# Design review of a minibinder against 2'-5' RNA ligase

The target is the 2'-5' RNA ligase from Comamonadaceae: MAARRQLLIGLFPTREVQAKIETHRKEWLWPRGCSFPPLERLHLTLQYLDDQQEDAEQRLRAALAEVSTQPLELTLDRSCTWPNNVSVMQLSEHEGLRRLQRDITHVLLRAGFPLLVHVWTPHITIARHSEHAAGPTLRTPIRWTATEFRLVRSHFTSPFRHELLGSYPLH

The starting binder is: GLRVSPRGELLLDLPANLSDADFARLERRFEAFPELQLHYDKERGTVYARYATANENGYRVIAALKWYVAELQAQ

The predicted pose of the binder on its target:
Amino acid sequence: MAARRQLLIGLFPTREVQAKIETHRKEWLWPRGCSFPPLERLHLTLQYLDDQQEDAEQRLRAALAEVSTQPLELTLDRSCTWPNNVSVMQLSEHEGLRRLQRDITHVLLRAGFPLLVHVWTPHITIARHSEHAAGPTLRTPIRWTATEFRLVRSHFTSPFRHELLGSYPLH
Amino acid sequence: GLRVSPRGELLLDLPANLSDADFARLERRFEAFPELQLHYDKERGTVYARYATANENGYRVIAALKWYVAELQAQ
Repeated sequence: MAARRQLLIGLFPTREVQAKIETHRKEWLWPRGCSFPPLERLHLTLQYLDDQQEDAEQRLRAALAEVSTQPLELTLDRSCTWPNNVSVMQLSEHEGLRRLQRDITHVLLRAGFPLLVHVWTPHITIARHSEHAAGPTLRTPIRWTATEFRLVRSHFTSPFRHELLGSYPLH
Repeated sequence: GLRVSPRGELLLDLPANLSDADFARLERRFEAFPELQLHYDKERGTVYARYATANENGYRVIAALKWYVAELQAQ
């Protein structure tokens, strides 16, 4: 039976940012049946890949180590539920974030990894299967200094879990 | 098959035999595309996809979806 795993490359908020997101998330009225990522799994995805065999994983790690981008001062400034029934924190526009995502995409393509689609909408998922959920306006933007990106393996098991594979400082 | 609705949506009925874990992986992979709605009918063995607008991005996303579902089933 094939392994139920996937790779993500992303930015993971600090404990302080996690706490601010949770305070906002608790102010919503949530329908029954939605699921909530725990605080430690909150993240902004930069890319997804299928899981890789060990030799390809080593090549992936080497490619990611080539990325050079300054730390990012990000701002979470709104939240909503998308038509696909995912509730998200959204970000103010940030060129450095866009460059980081492009640079990661470039090094992965150059290393021979097929990628699904280059265009993406940056966000942090706060709930899934949350049809019609709505929360209050985010009055105070949540500021977040991102100082590294991570390579993480997602295990689609019970329970679902993340496995940290690598961390890549922004400098 | 792929068709365009009277409202200009892209609609796809894609035969697929997916586990719950496979469908969760599919959902996660495409959640960054707010205009794409996915539903899996396990009894019919079919992924139903709706993309809000029949435009270049929509066709690209639908093509990527078809490819990824094929990859999931080939594993």

Every structure and outcome described here is a model's prediction, plausible but unconfirmed by experiment.

1. The first variant makes the edit F30K in the starting binder, which serves as the working design. F30, on helix 1, rests against the target's L116. The predicted effect is strongly negative, and the edit is dropped. No reliable bound arrangement emerges, probably because a charged lysine is a poor substitute for an aromatic ring beside a leucine.

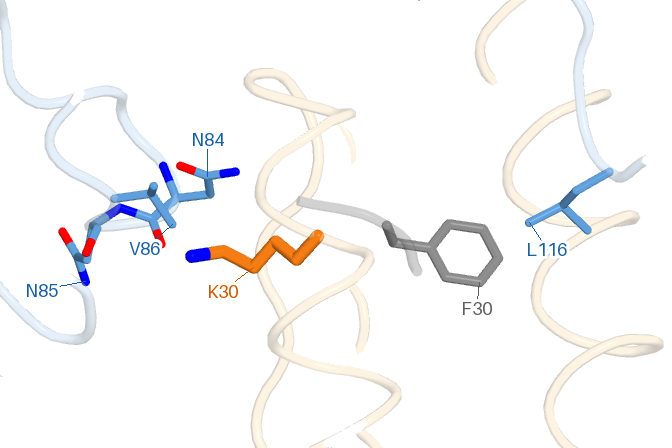
F30K overlaid on the working design's pose, with the old side chain gray, the new one orange and target residues N84, N85, V86 and L116 blue. These views use one predicted model apiece and draw its polar contacts as dashes; a bond that most other predictions lack is treated as absent in the text.

2. A32N enlarges a residue in the loop after helix 1, where alanine only grazes the target's W82, T121 and H123. This variant is predicted to bind far worse and is set aside. Its position on the target becomes uncertain, which suggests that the site cannot accommodate a larger, polar amide.

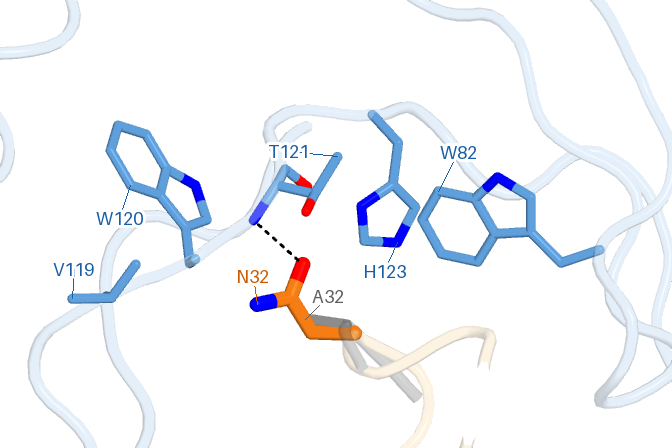
A32N beside target residues W82, V119, W120, T121 and H123.

3. P34V alters the same loop. The proline lies against the target's W82 and shares a backbone-to-backbone hydrogen bond with its N84. The predicted effect is strongly negative, so proline stays. The model cannot place this binder with confidence; the proline ring may help shape the loop to meet the target.

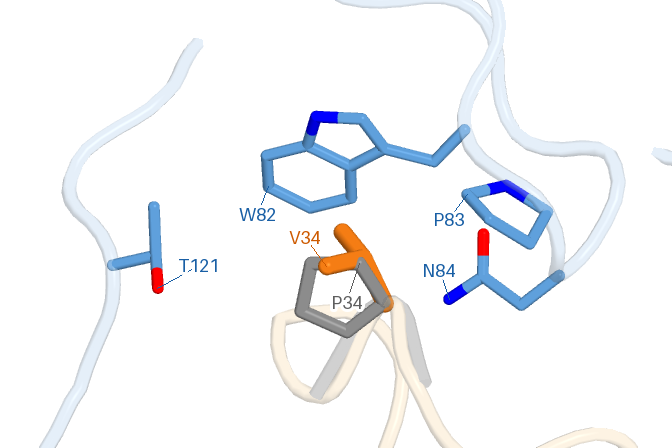
P34V superimposed on the working design's pose, near target W82, P83, N84 and T121.

4. E27L replaces a helix 1 glutamate that hydrogen bonds to the target's H129. Binding is predicted to be much worse, and the edit is discarded. There is no dependable complex to inspect. Leucine cannot form that hydrogen bond, though this alone may not explain so large a loss.

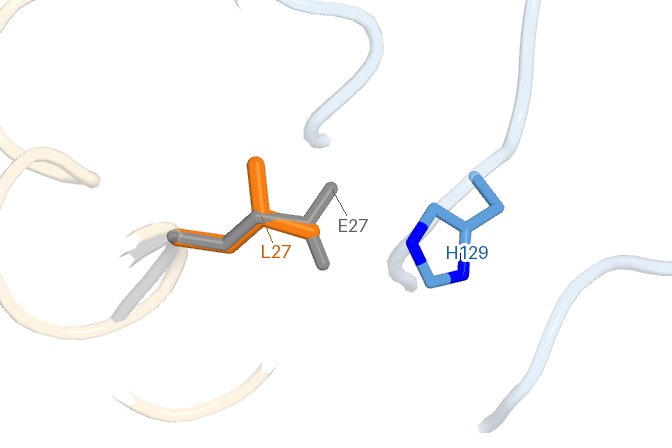
E27L and target H129, shown in the working design's pose.

5. E31D shortens a loop residue that forms a salt bridge with target R128, a hydrogen bond with target T125 and, through its backbone, another with target N84. The predicted effect is negative, and glutamate is retained. Aspartate keeps the links to R128 and N84 but loses T125. The charge is unchanged, so the likely problem is reach.

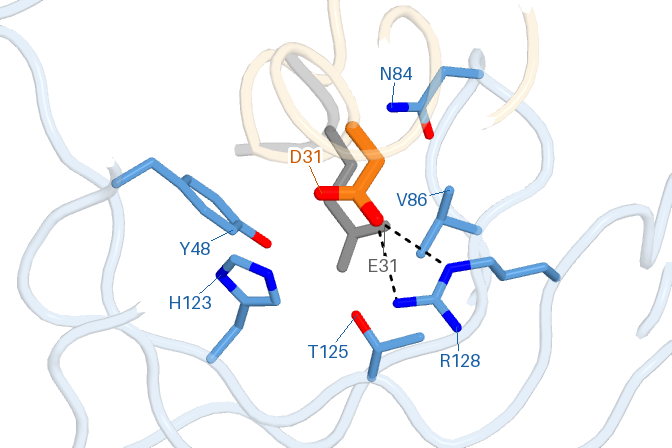
E31D among target residues N84, V86, T125 and R128.

6. R25E+R29Y+P34I changes helix 1 and the loop together. Binder R25 touches target F156 and the similarly charged R4, and hydrogen bonds to the backbone of A3. Binder R29 contacts target Y48 and L116 and pairs with D50, while P34 meets target W82 and N84. The combination is predicted to bind worse and is not kept. E25 gains a salt bridge to R4, but Y29 loses the one to D50, and I34 loses the backbone bond to N84. Those losses may outweigh the improved charge pairing, although the edits cannot be separated here.

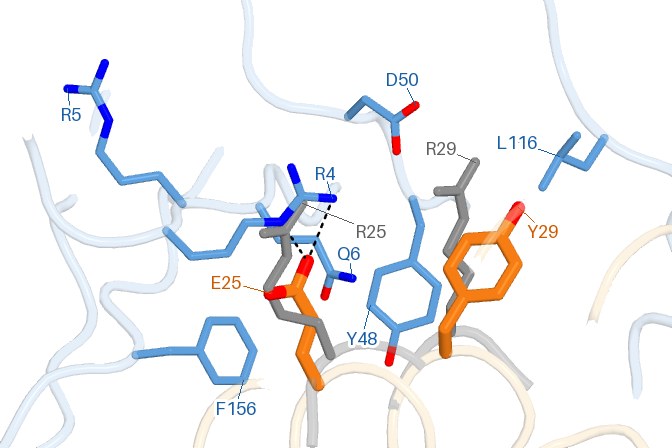
R25E and R29Y with target residues R4, Q6, Y48, D50, L116 and F156.

7. E31Y puts an aromatic ring in place of the glutamate that engages target N84, T125 and R128. The predicted effect is strongly negative, leaving the working design unchanged. The variant finds no convincing placement. Tyrosine adds bulk and removes the charge that aspartate preserved, so an acid facing R128 appears important.

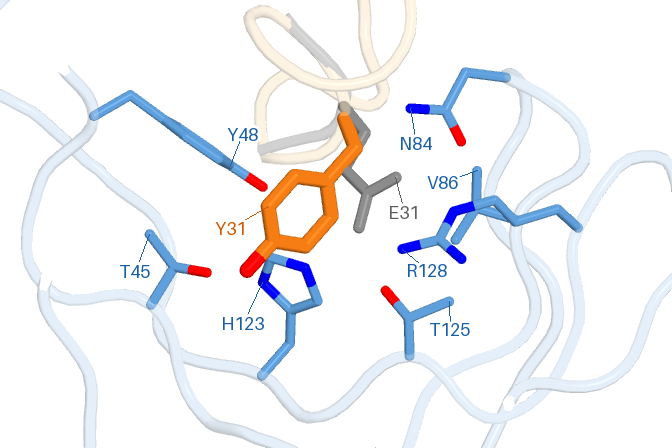
E31Y overlaid on the working design's pose, near target N84, H123, T125 and R128.

8. R29F exchanges the arginine that lies along target Y48 and L116 and forms a salt bridge with D50. The variant is predicted to bind far worse and is rejected. Its contacts cannot be assigned reliably. Phenylalanine offers hydrophobic surface, but presumably cannot replace a flexible chain with a charged tip.

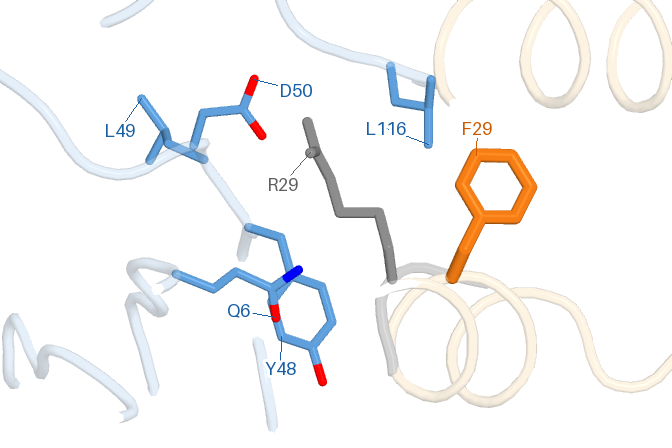
R29F in the working design's pose, with target Q6, Y48, L49, D50 and L116.

9. R29D reverses the charge of that same arginine, the partner of target Y48, D50 and L116. Here the predicted effect is negative, and arginine remains. D29 hydrogen bonds to target Q6 but gives up the original contacts, and binder R28 loses its backbone bond to Y48. Losing the salt bridge and packing is the likely cost. Since aspartate fares less badly than phenylalanine, charge is probably not the whole explanation.

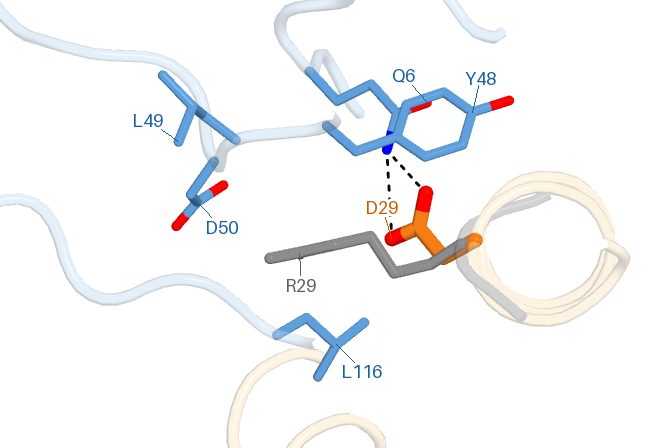
R29D beside target residues Q6, Y48, L49, D50 and L116.

10. R29G+P34S+A64G edits the arginine paired with target D50, the proline against target W82, and a helix 2 alanine that touches target L116. Predicted binding is far worse, and none of the edits is carried forward. No trustworthy pose results. The glycines remove packing surface and may loosen both helices, while serine may relax the loop, but no single edit can be blamed.

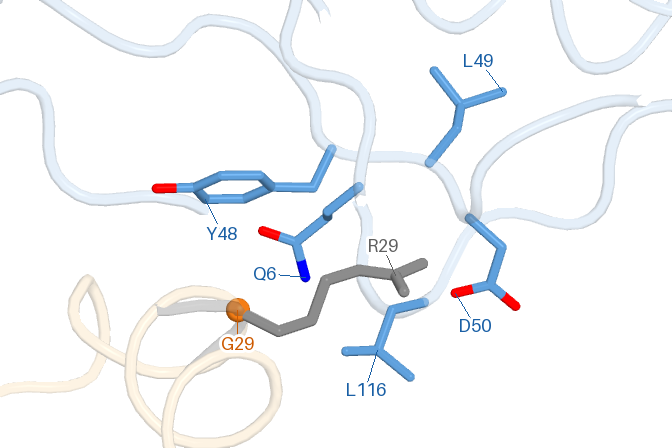
R29G superimposed on the working design's pose, near target Y48, D50 and L116.

11. A32S adds a hydroxyl to the loop alanine that sits just within reach of target W82, T121 and H123. The predicted effect is about neutral, and the working design keeps alanine. Serine brushes the same residues without gaining a firm contact. Taken with A32N, this suggests that small size matters more here than polarity.

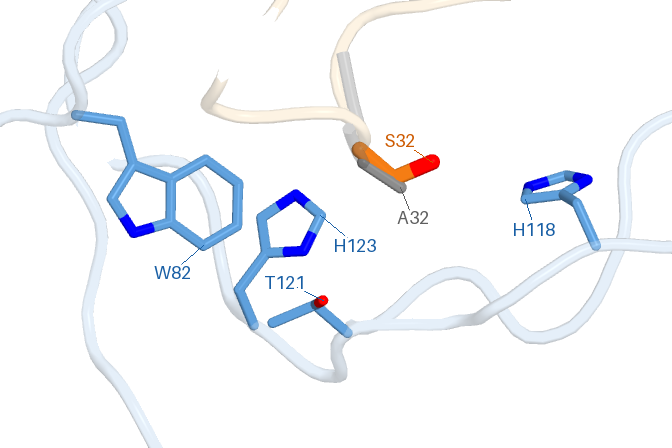
A32S with target residues W82, H118, T121 and H123.

12. D22Y+E31D+Q75D spans helix 1, the loop and the binder's end. D22 forms a salt bridge with target R4, E31 engages target N84, T125 and R128, and Q75 only skims target A2, A3 and D50. This variant is predicted to bind worse and is dropped. Y22 trades the salt bridge for contact with A3, D31 again misses T125, and D75 remains peripheral. E31D is unfavorable by itself and could account for the result, leaving the other edits' effects unclear.

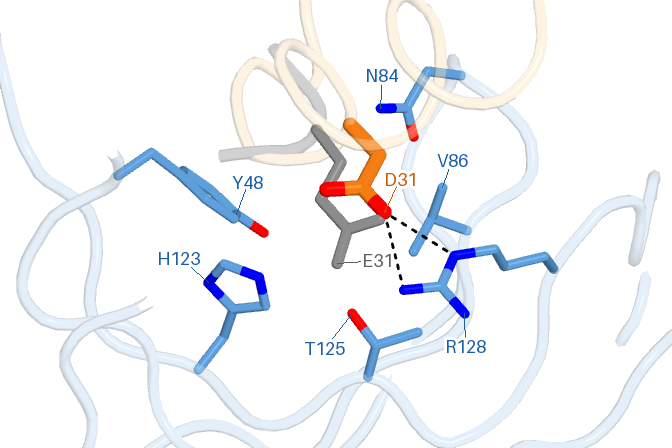
E31D near target residues Y48, N84, H123, T125 and R128.

13. E71R reverses the charge of a helix 2 glutamate that has no consistent contact with the target. The predicted effect is positive, and this variant becomes the working design. R71 forms a salt bridge with target D50, the acid also used by binder R29. The gain probably comes from offering that acid a long, positive side chain in place of a negative one.

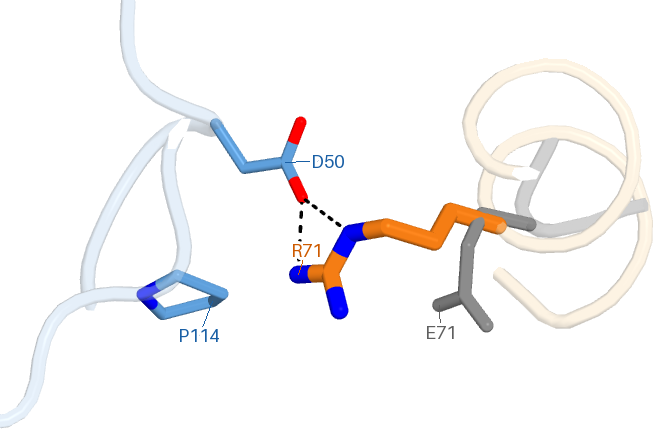
E71R with target residues D50 and P114.

14. R25K swaps one basic residue for another on helix 1. In the working design, R25 lies against target R4 and F156, close to R4's positive charge, and hydrogen bonds to the backbone of target R5. The variant is predicted to bind better, so R25K joins E71R. K25 bonds to the target backbone at both A3 and R5 and rests against Q6 and F156. Elsewhere, binder A32 gains contact with target W120, and binder R71 with target P114. Lysine seems to serve the backbone carbonyls well while easing the repulsion from R4.

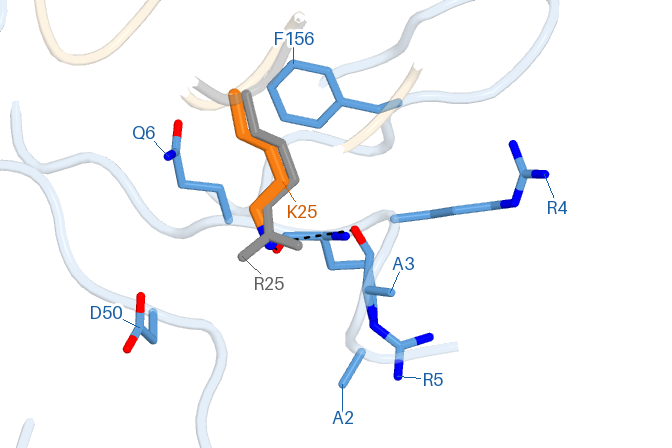
R25K among target residues A3, R4, R5, Q6 and F156.

15. A24R+A32S+R71E changes the alanines that touch target F156 and W120, respectively, and the arginine that meets target D50 and P114. The predicted effect is negative, and the working design stands. R24 still contacts F156, S32 loses W120, and E71 puts a negative charge near D50. R71E is the likeliest cause, since it undoes an earlier gain and A32S alone was neutral, but the other edits may contribute.

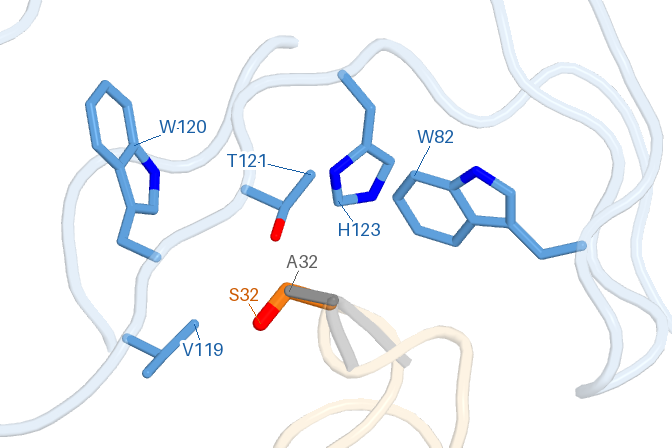
A32S beside target residues W82, V119, W120, T121 and H123.

16. P34I, now made alone, replaces the proline that contacts target W82 and bonds to the backbone of N84. The binder is predicted to bind worse, so the edit is left out. Isoleucine touches target W82 and P83, but the N84 bond disappears, as does the contact between binder A32 and target W120. As with valine, a change in loop shape is a plausible reason. The contacts do not explain why valine, in the starting binder, cost more.

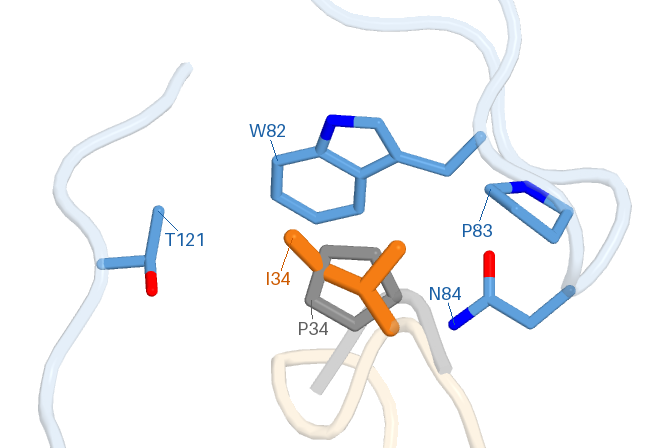
P34I with target residues W82, P83, N84 and T121.

17. A21S+F33A+Q37Y edits helix 1, the loop and strand 3. A21 touches target R4, F33 leans on target H118, and Q37 lies against target P83 and hydrogen bonds to its backbone. The predicted effect is positive, and all three edits enter the working design. S21 keeps R4 and adds a hydrogen bond to the backbone of target A3. A33 touches target V119 and bonds through its backbone to N84, while Y37 rests on target N85. Binder E27, R29 and F30 gain contacts with target H129, L49 and H118, respectively, whereas binder R28, Y68 and R71 lose interactions with target Y48, Q6 and P114. A smaller residue at 33 may let the loop settle closer, but no edit is isolated, so the credit is shared.

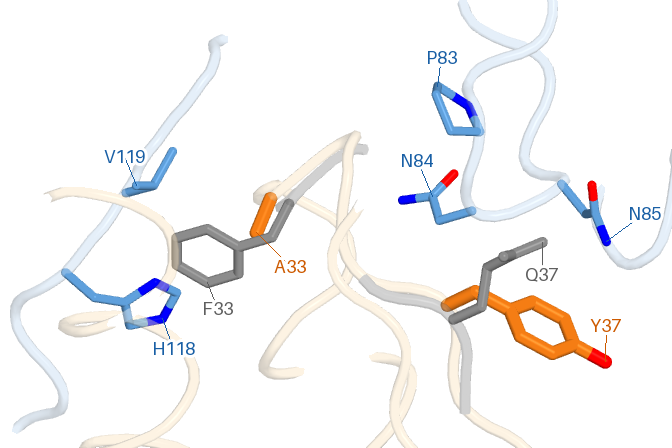
F33A and Q37Y near target residues P83, N84, N85, H118 and V119.

18. R29W replaces an arginine that now contacts target Y48, L49 and L116, hydrogen bonds to the Y48 backbone and pairs with D50. The variant is predicted to bind far worse and is discarded. Tryptophan touches L116 and bonds to its backbone, but abandons the other partners. Binder F30 also loses target L116 and H118, and binder E27 loses target H129. Despite some new contacts at binder F30 and E31, the bulky ring appears to unseat this end of helix 1.

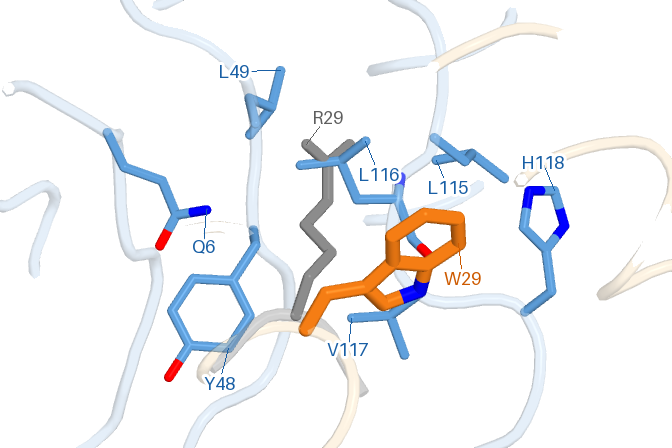
R29W among target residues Y48, L49, L116 and H118.

The best design overall is variant 17, which carries A21S+R25K+F33A+Q37Y+E71R. Its complex is modelled with confidence, and it is predicted to bind far better than the starting binder.

Its sequence is: GLRVSPRGELLLDLPANLSDSDFAKLERRFEAAPELYLHYDKERGTVYARYATANENGYRVIAALKWYVARLQAQ

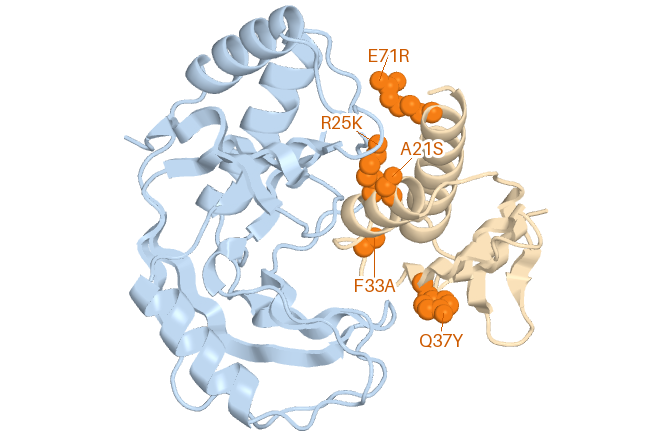
The whole final complex, with the target pale blue, the binder pale orange and side chains that differ from the start as orange spheres.

The predictions favor an interface carried by helix 1 and the following loop, with support from helix 2. They favor arginines at binder positions 29 and 71 facing target D50, and glutamate at 31, long enough to reach both target R128 and T125. At binder position 25, lysine is preferred to arginine beside target R4. Binder F30 supplies a hydrophobic ring for target L116 and H118, and binder E27 a polar partner for target H129.

In the binder's loop, the predictions favor a small residue at 32, alanine or serine, and proline at 34, with its backbone bond to target N84. Binder S21, A33 and Y37 are supported only as a set. The changes to avoid are aromatic or acidic residues at 29, lysine at 30, leucine at 27, a shorter acid or tyrosine at 31, asparagine at 32, valine or isoleucine at 34, and an acid at 71.